# Fitting a helical minibinder to a bacterial cupin domain

The surface this binder covers is mostly loops, with a few neighbouring strands, on a bacterial cupin type-2 domain-containing protein. It mixes exposed backbone with hydrophobic and charged side chains. The binder, 87 residues long, meets it with its second and third helices and the loop between them. Every structure and binding effect here is inferred by computation, not observed.

Target sequence: MEIRRADSRPSSKGPDEYFTGSVRIDPLIEAPDPARVRASSVTFEPGARTAWHTHPLGQTLIVTAGRGWVQEWGGPKKEIGPGDVVWIPPGVKHWHGATSTTQMTHIAIQEAFEGKAVEWLEKVSDEEYDA

Starting binder: SGMESAEELKRRLIAEGLTAAERKPLLQYNKHYAWREEVREKLERRLAAGSKHPRMLRRLIEAADEYRAEIVEERAEAAEEAIRRKR

A model of the two together, with the target as the first chain:
Amino acid sequence: MEIRRADSRPSSKGPDEYFTGSVRIDPLIEAPDPARVRASSVTFEPGARTAWHTHPLGQTLIVTAGRGWVQEWGGPKKEIGPGDVVWIPPGVKHWHGATSTTQMTHIAIQEAFEGKAVEWLEKVSDEEYDA
Amino acid sequence: SGMESAEELKRRLIAEGLTAAERKPLLQYNKHYAWREEVREKLERRLAAGSKHPRMLRRLIEAADEYRAEIVEERAEAAEEAIRRKR
């Protein structure tokens, strides 16, 4: 059994290639083989968001603080807040991030398949974000 | 098994009196459907090319088909609701 203490885990900045605005990624677990689960706590500053992307085995988001957006390609933008749980099925093109006025933090849980847990696509434009 | 084309749907919704703003979210479902079709095709090609995980690929293909069917149904329900509100 391993305990990963809250104050012992380094954080990183979300890469500009795959994120717009300021994003902090706090790793929670990267399970060793043969497990596949990967989880992080992700904090978006107001207006910050992911690119469009997919997860080969889906993704679970658990909002822990603030207010944010989630949107499927071709679907409506939906607001999410603390305690909300979002299931994004395998292969669904989507994005998520903070509202324009609030920070948002969520846990993200996904699984690796064939060595990949995510496929990054195009950036979410300001026009798409504000729609 | 197919999604009504965006052009056909647009004409039908205009005939029902929906505005461009009311039609846009319904027409967007065609984008989602087309994406799921692309995902399915990609998974089929990976399966045909040989994979260490053929059972998982077949399950993912089945899931893609299920989601496409759900998108068709969801749009039909959303369109009926939008038309009803217009009447």

Each round alters the template, meaning the best design so far, and is compared with it. Changes always refer to the binder.

## Round 1

P25M+M56L+L57F+Y67I touches both helices. Binder Pro25 grazes target Gly74, Met56 lies against target Leu57 and Phe113, the binder's own Leu57 also meets Phe113, and Tyr67 rests on target Pro89.

There is reason to expect that this set makes binding much weaker, and it is dropped. No reliable pose emerges. All four replacements are hydrophobic, so shape may matter as much as greasiness.

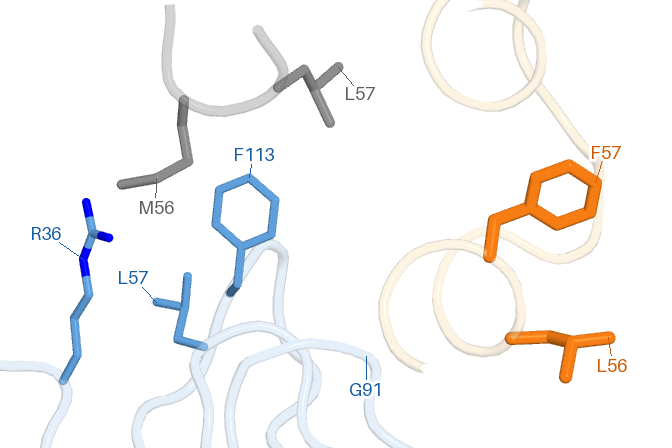
M56L+L57F overlaid on the template near target Leu57 and Phe113, with old side chains gray, new ones orange and target residues blue. Here and below, any dashes link polar atoms that lie close in one sampled model; the discussion ignores those that don't recur across predictions.

## Round 2

In Q28M+K31E+R46A+L57W, the original residues contact target Gly74, Trp73, Glu114 and Phe113 respectively, Arg46 through a salt bridge.

This variant versus the template: far weaker predicted binding, so it is set aside. It has no dependable placement. Alanine cannot make the salt bridge, but any of the four could be responsible.

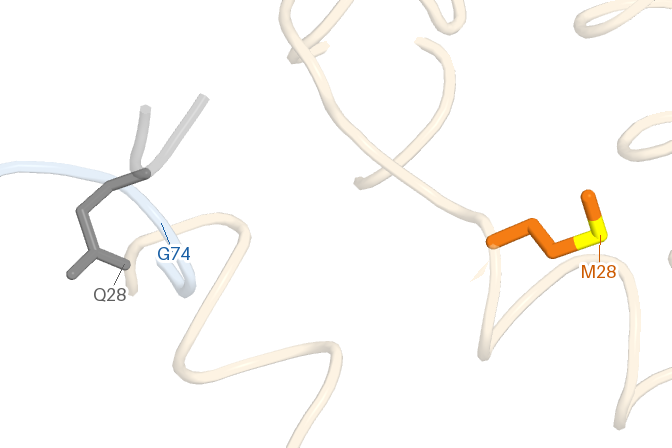
Q28M overlaid on the template beside target Gly74.

## Round 3

R46N+L57N+L60K+Y67H replaces the binder's partner for target Glu114 and three helix 3 residues: Leu57 on target Phe113, Leu60 on target Leu57 and Pro90, and Tyr67 on target Pro89.

Computed for these changes: much weaker binding, with no convincing pose. The template stays. Polar groups probably suit this hydrophobic patch poorly, since burying them costs their contact with water.

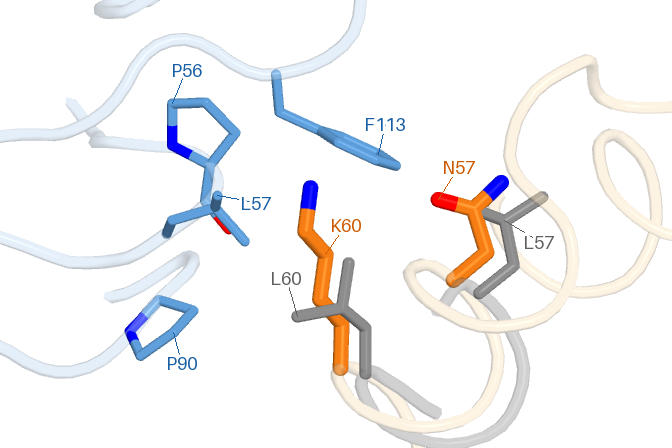
L60K+L57N overlaid on the template near target Pro56, Leu57, Pro90 and Phe113.

## Round 4

H32A+R46F+L57D+Y67E removes binder His32, which hydrogen-bonds to and lies against target Glu72, along with the residues contacting target Glu114, Phe113 and Pro89.

We can expect far weaker binding, and the set is discarded. The pose is undetermined, but two new carboxylates facing nonpolar rings are plausible liabilities.

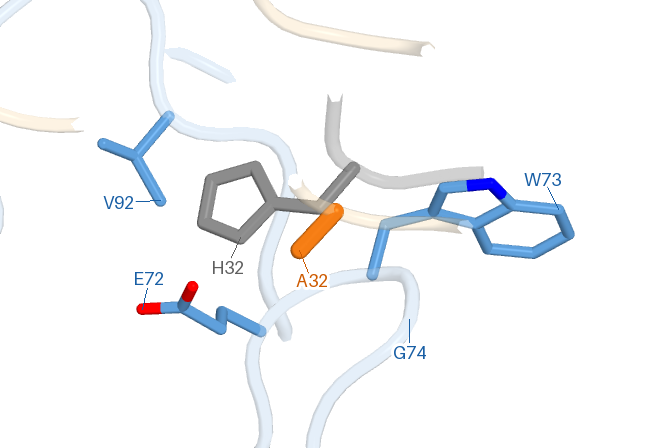
H32A near target Glu72, Trp73, Gly74 and Val92.

## Round 5

H32I+W35N+R36W+K42R concentrates on helix 2. Binder His32 engages target Glu72, while Trp35 packs against target Thr54, Lys93 and Leu121 and hydrogen-bonds to the Gly91 backbone. Binder Arg36 bonds to the target's Pro90 backbone, and Lys42 pairs with target Glu119.

Against the template: a large predicted loss, so nothing is kept. The model cannot place this variant with confidence. Losing the well-connected tryptophan is one suspect among four.

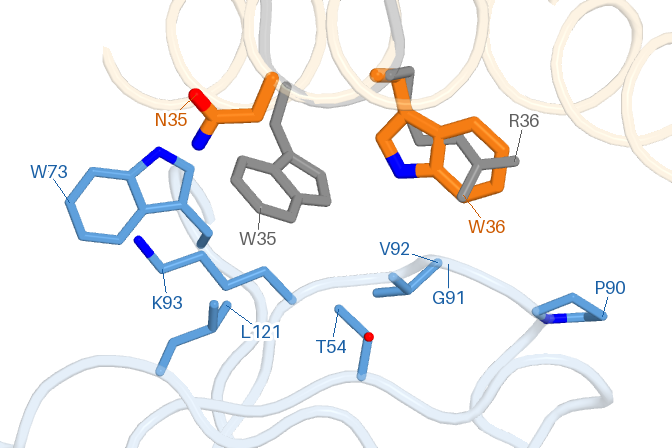
W35N+R36W overlaid on the template near target Thr54, Pro90, Gly91, Lys93 and Leu121.

## Round 6

R46Y alone replaces the arginine that forms a salt bridge with target Glu114.

The computed result is much weaker binding, and Arg46 stays. One change is enough to leave the pose uncertain. The charge pair likely matters, consistent with the earlier sets carrying uncharged alanine, asparagine or phenylalanine here.

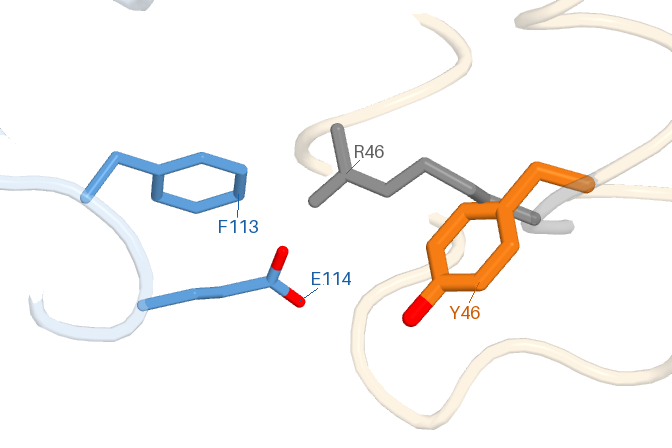
R46Y overlaid on the template beside target Phe113 and Glu114.

## Round 7

S51D changes a serine in the binder's loop that just brushes target Glu114.

There is reason to expect that S51D weakens binding greatly, and it is not retained. No trustworthy pose results. Repulsion between the two carboxylates is a reasonable guess, as is a disturbed loop.

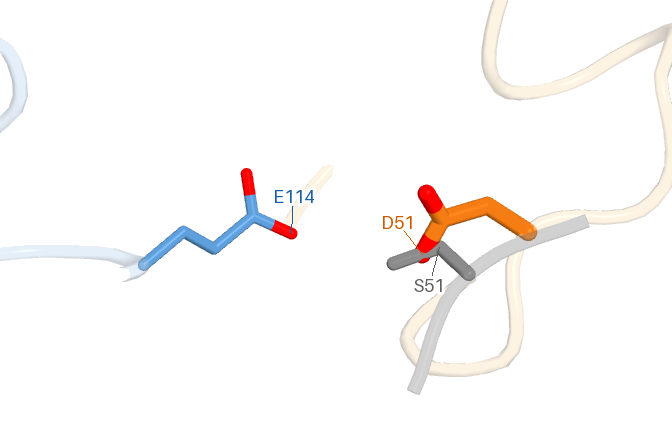
S51D overlaid on the template beside target Glu114.

## Round 8

H32R+E62R introduces two arginines. Binder His32 hydrogen-bonds to and packs against target Glu72, while Glu62 has no lasting target contact.

The pair versus the template: far stronger predicted binding, making this the new template. Arg32 forms a salt bridge with Glu72 and lies against both it and target Gly74. Binder Tyr67 trades target Pro89 for Glu72. Arg62 makes no steady contact, so the salt bridge is the likelier explanation, though the changes are not tested separately.

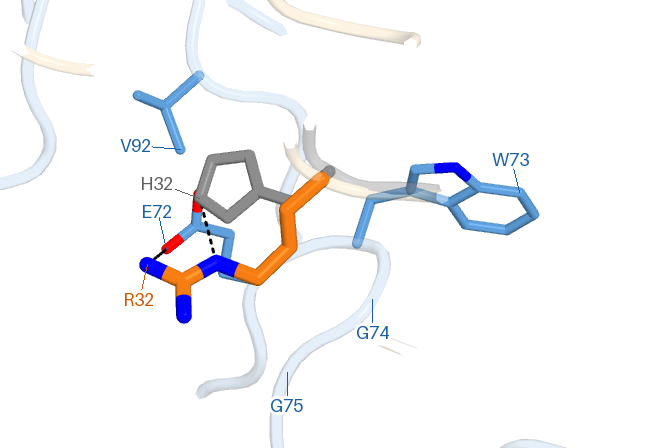
H32R near target Glu72, Trp73, Gly74, Gly75 and Val92.

## Round 9

Y29L+K42N alters two light contacts. In this template, binder Tyr29 skims target Gly74 and Lys42 only just reaches target Glu119.

Computed for Y29L+K42N: weaker binding, so the template stands. Leu29 still skims Gly74, but Asn42 has no steady partner. Even a loosely held lysine may offer useful attraction to the glutamate.

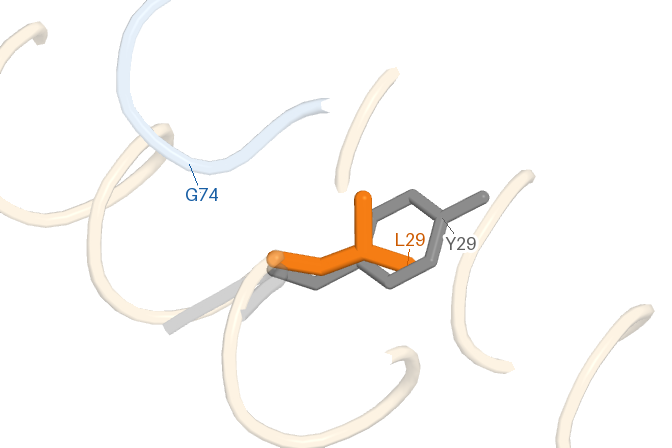
Y29L beside target Gly74.

## Round 10

R36M replaces a binder arginine that hydrogen-bonds to the backbone of target Pro90 and Gly91.

We can expect R36M to strengthen binding, and it joins the template. Met36 settles on target Val92. Binder Tyr67 regains target Pro89, while Ser51 loses a hydrogen bond to target Glu114. A flexible nonpolar chain on valine apparently outweighs the lost bonds, perhaps because it is cheaper to bury than arginine.

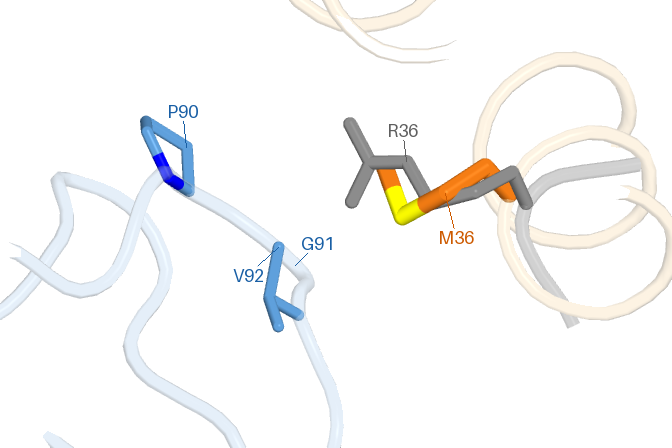
R36M near target Pro90, Gly91 and Val92.

## Round 11

K31Y+R32Y+W35Q+R46Y runs along helix 2. Binder Lys31 lies on target Trp73 and Gly74, Arg32 and Arg46 pair with target Glu72 and Glu114, and Trp35 contacts target Thr54, Gly91, Lys93 and Leu121.

Relative to the template: much weaker modelled binding, and the set is dropped. It yields no credible pose, which fits the loss of two salt bridges and the tryptophan. R46Y was already costly alone.

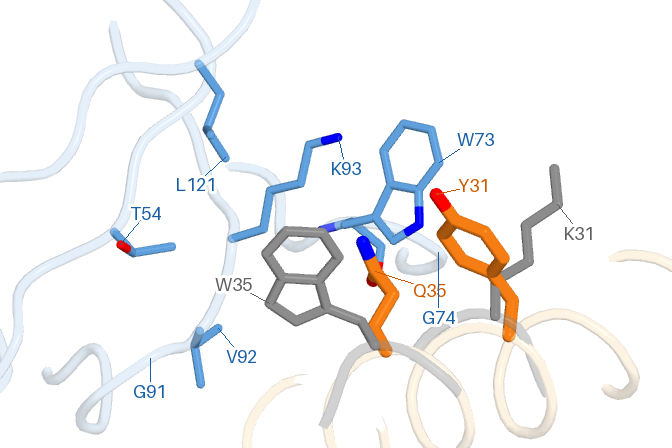
W35Q+K31Y overlaid on the template near target Thr54, Trp73, Gly74, Lys93 and Leu121.

## Round 12

H53S+A63E changes binder His53, which rests against target Phe113 and Glu114, and Ala63, which has no regular target contact.

Computed for this pair: essentially unaltered binding, and it is not carried forward. Ser53 keeps only the Phe113 contact, and Glu63 grazes target Pro90. The histidine ring seems dispensable, unless the two effects cancel.

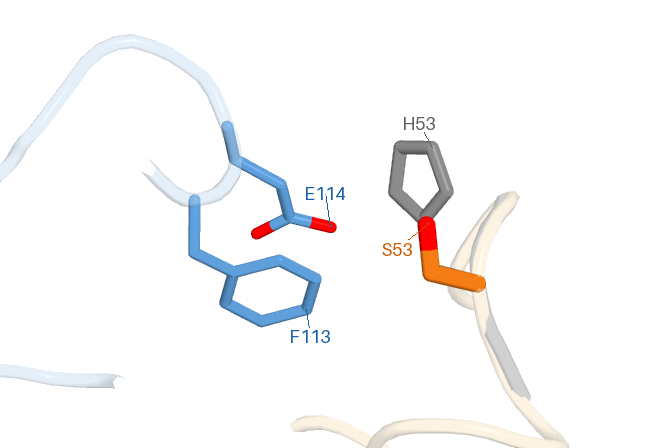
H53S beside target Phe113 and Glu114.

## Round 13

In Q28S+Y29Q+H53S+E66R, binder Gln28 packs against target Gly74 and Tyr29 brushes it. His53 meets target Phe113 and Glu114, and Glu66 has no steady partner.

There is reason to expect that these changes make binding stronger, and all four enter the template. Ser28 and Gln29 both hydrogen-bond to the Gly74 backbone, with Ser28 also packing there. Ser53 retains Phe113, and Arg66 makes no lasting contact. Glycine leaves its backbone accessible, so the new bonds are a plausible source of the gain, although no change is isolated.

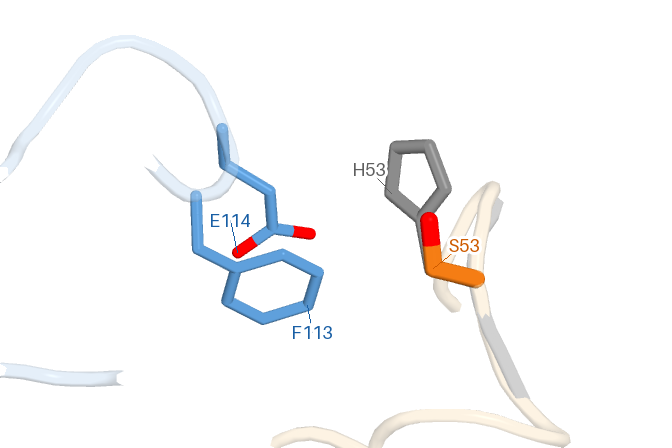
H53S near target Phe113 and Glu114.

## Round 14

Q29H+R32Y+L60M+Y67F alters binder Gln29, bonded to target Gly74, and Arg32, paired with target Glu72. Binder Leu60 packs on target Leu57, Pro90 and Phe113, while Tyr67 now hydrogen-bonds to Glu72 and lies against it, Pro89 and Val92.

This set versus the template: far weaker predicted binding, so it is discarded. The pose is unresolved. Removing both the arginine's charge and the tyrosine's hydroxyl may leave Glu72 poorly satisfied.

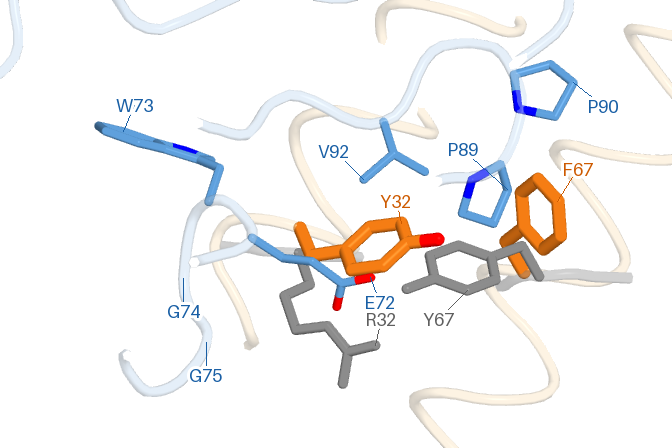
R32Y+Y67F near target Glu72, Gly74, Pro89 and Val92.

## Round 15

R32E+V39T reverses the charge of the binder arginine paired with target Glu72 and adds polarity at Val39, which sits on target Gly91.

The computation gives much weaker binding, and neither change is kept. Glu32 still touches target Gly74 but puts a negative charge beside Glu72, and Thr39 hardly reaches Gly91. Binder Tyr67 stops packing on Glu72, while Met36 and Met56 pick up target Gly91 and Leu57 respectively. Repulsion is the likeliest cause, though V39T may contribute.

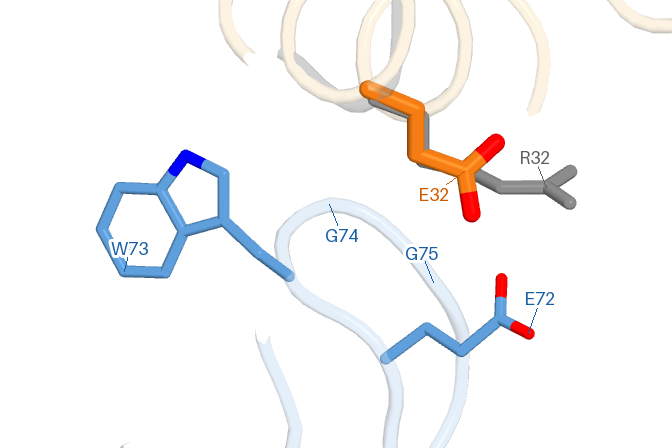
R32E near target Glu72, Trp73, Gly74 and Gly75.

## Round 16

S28T+W35S changes binder Ser28, which bonds to and packs on target Gly74, and Trp35, which spans target Thr54, Lys93 and Leu121 and bonds to Gly91.

We can expect weaker binding from this pair, so the template holds. Thr28 keeps the hydrogen bond without the packing, and Ser35 merely brushes target Trp73 and Lys93. Serine is probably too small to cover the surface the indole did.

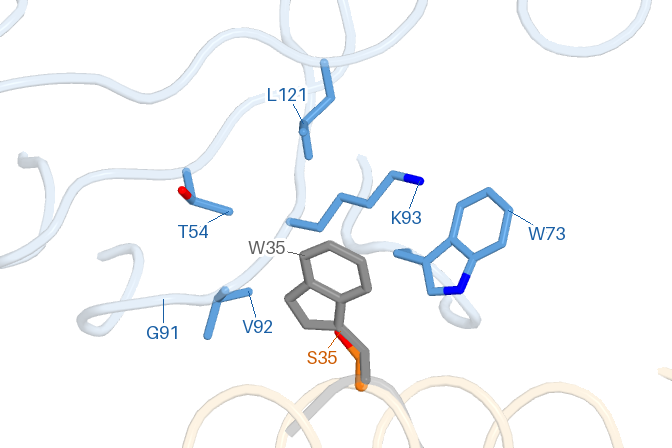
W35S near target Thr54, Trp73, Gly91, Lys93 and Leu121.

## Round 17

Q29M+K31P+L60M+Y67M replaces binder Gln29 and Lys31 at the target's Trp73–Gly74 loop, Leu60 on target Leu57, Pro90 and Phe113, and Tyr67 on target Glu72, Pro89 and Val92.

Compared with the template: far weaker predicted binding, and the set is dropped. There is no reliable pose to inspect. Proline may distort helix 2, and methionine cannot reproduce the hydrogen bonds of Gln29 or Tyr67.

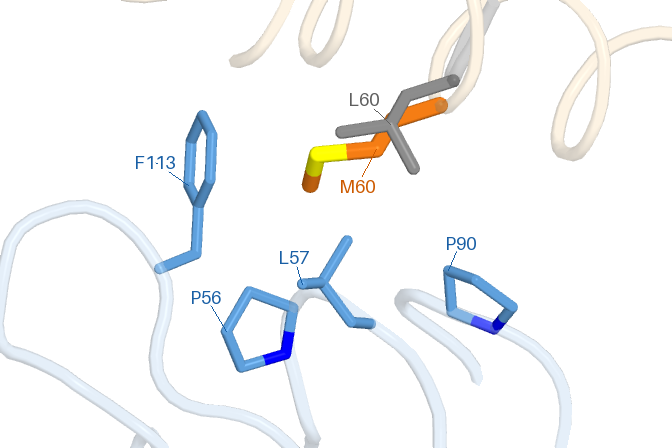
L60M near target Pro56, Leu57, Pro90 and Phe113.

## What this target wants

The best design comes from round 13 and carries Q28S+Y29Q+H32R+R36M+H53S+E62R+E66R. Its interface is confidently modelled, and its predicted binding is far stronger than the starting binder's.

Final binder: SGMESAEELKRRLIAEGLTAAERKPLLSQNKRYAWMEEVREKLERRLAAGSKSPRMLRRLIRAADRYRAEIVEERAEAAEEAIRRKR

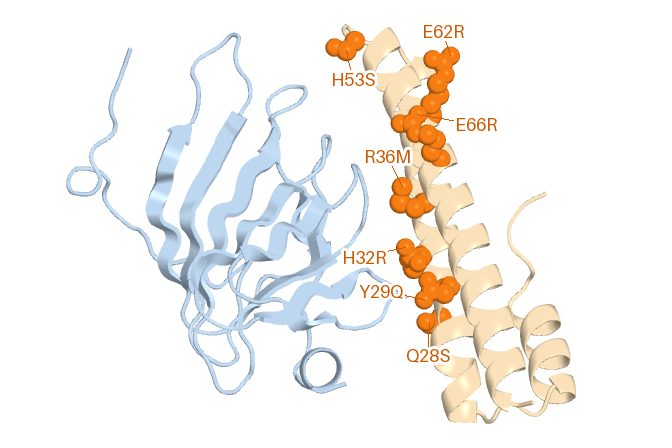
The final complex, with the target pale blue, the binder pale orange and side chains that differ from the start as orange spheres.

The predictions favor positive charges on helix 2 facing the target's glutamates: Arg32 for Glu72, Arg46 for Glu114 and, less certainly, Lys42 for Glu119. Between them, they favor a large aromatic at 35 across target Thr54, Lys93 and Leu121, methionine at 36 on target Val92, and valine at 39 on target Gly91. Polar residues at 28 and 29 appear to suit the target's Gly74 backbone.

On helix 3, the model keeps hydrophobic Met56, Leu57 and Leu60 around target Phe113, and Tyr67 both packing and hydrogen-bonding at target Glu72. These positions change only in groups, so their individual needs are less certain. Binder position 53 tolerates a small side chain.

The predictions argue against acids at binder positions 32 and 51, beside target glutamates, and against losing the charge at 46. More tentatively, they disfavor shrinking Trp35 or making the helix 3 patch polar.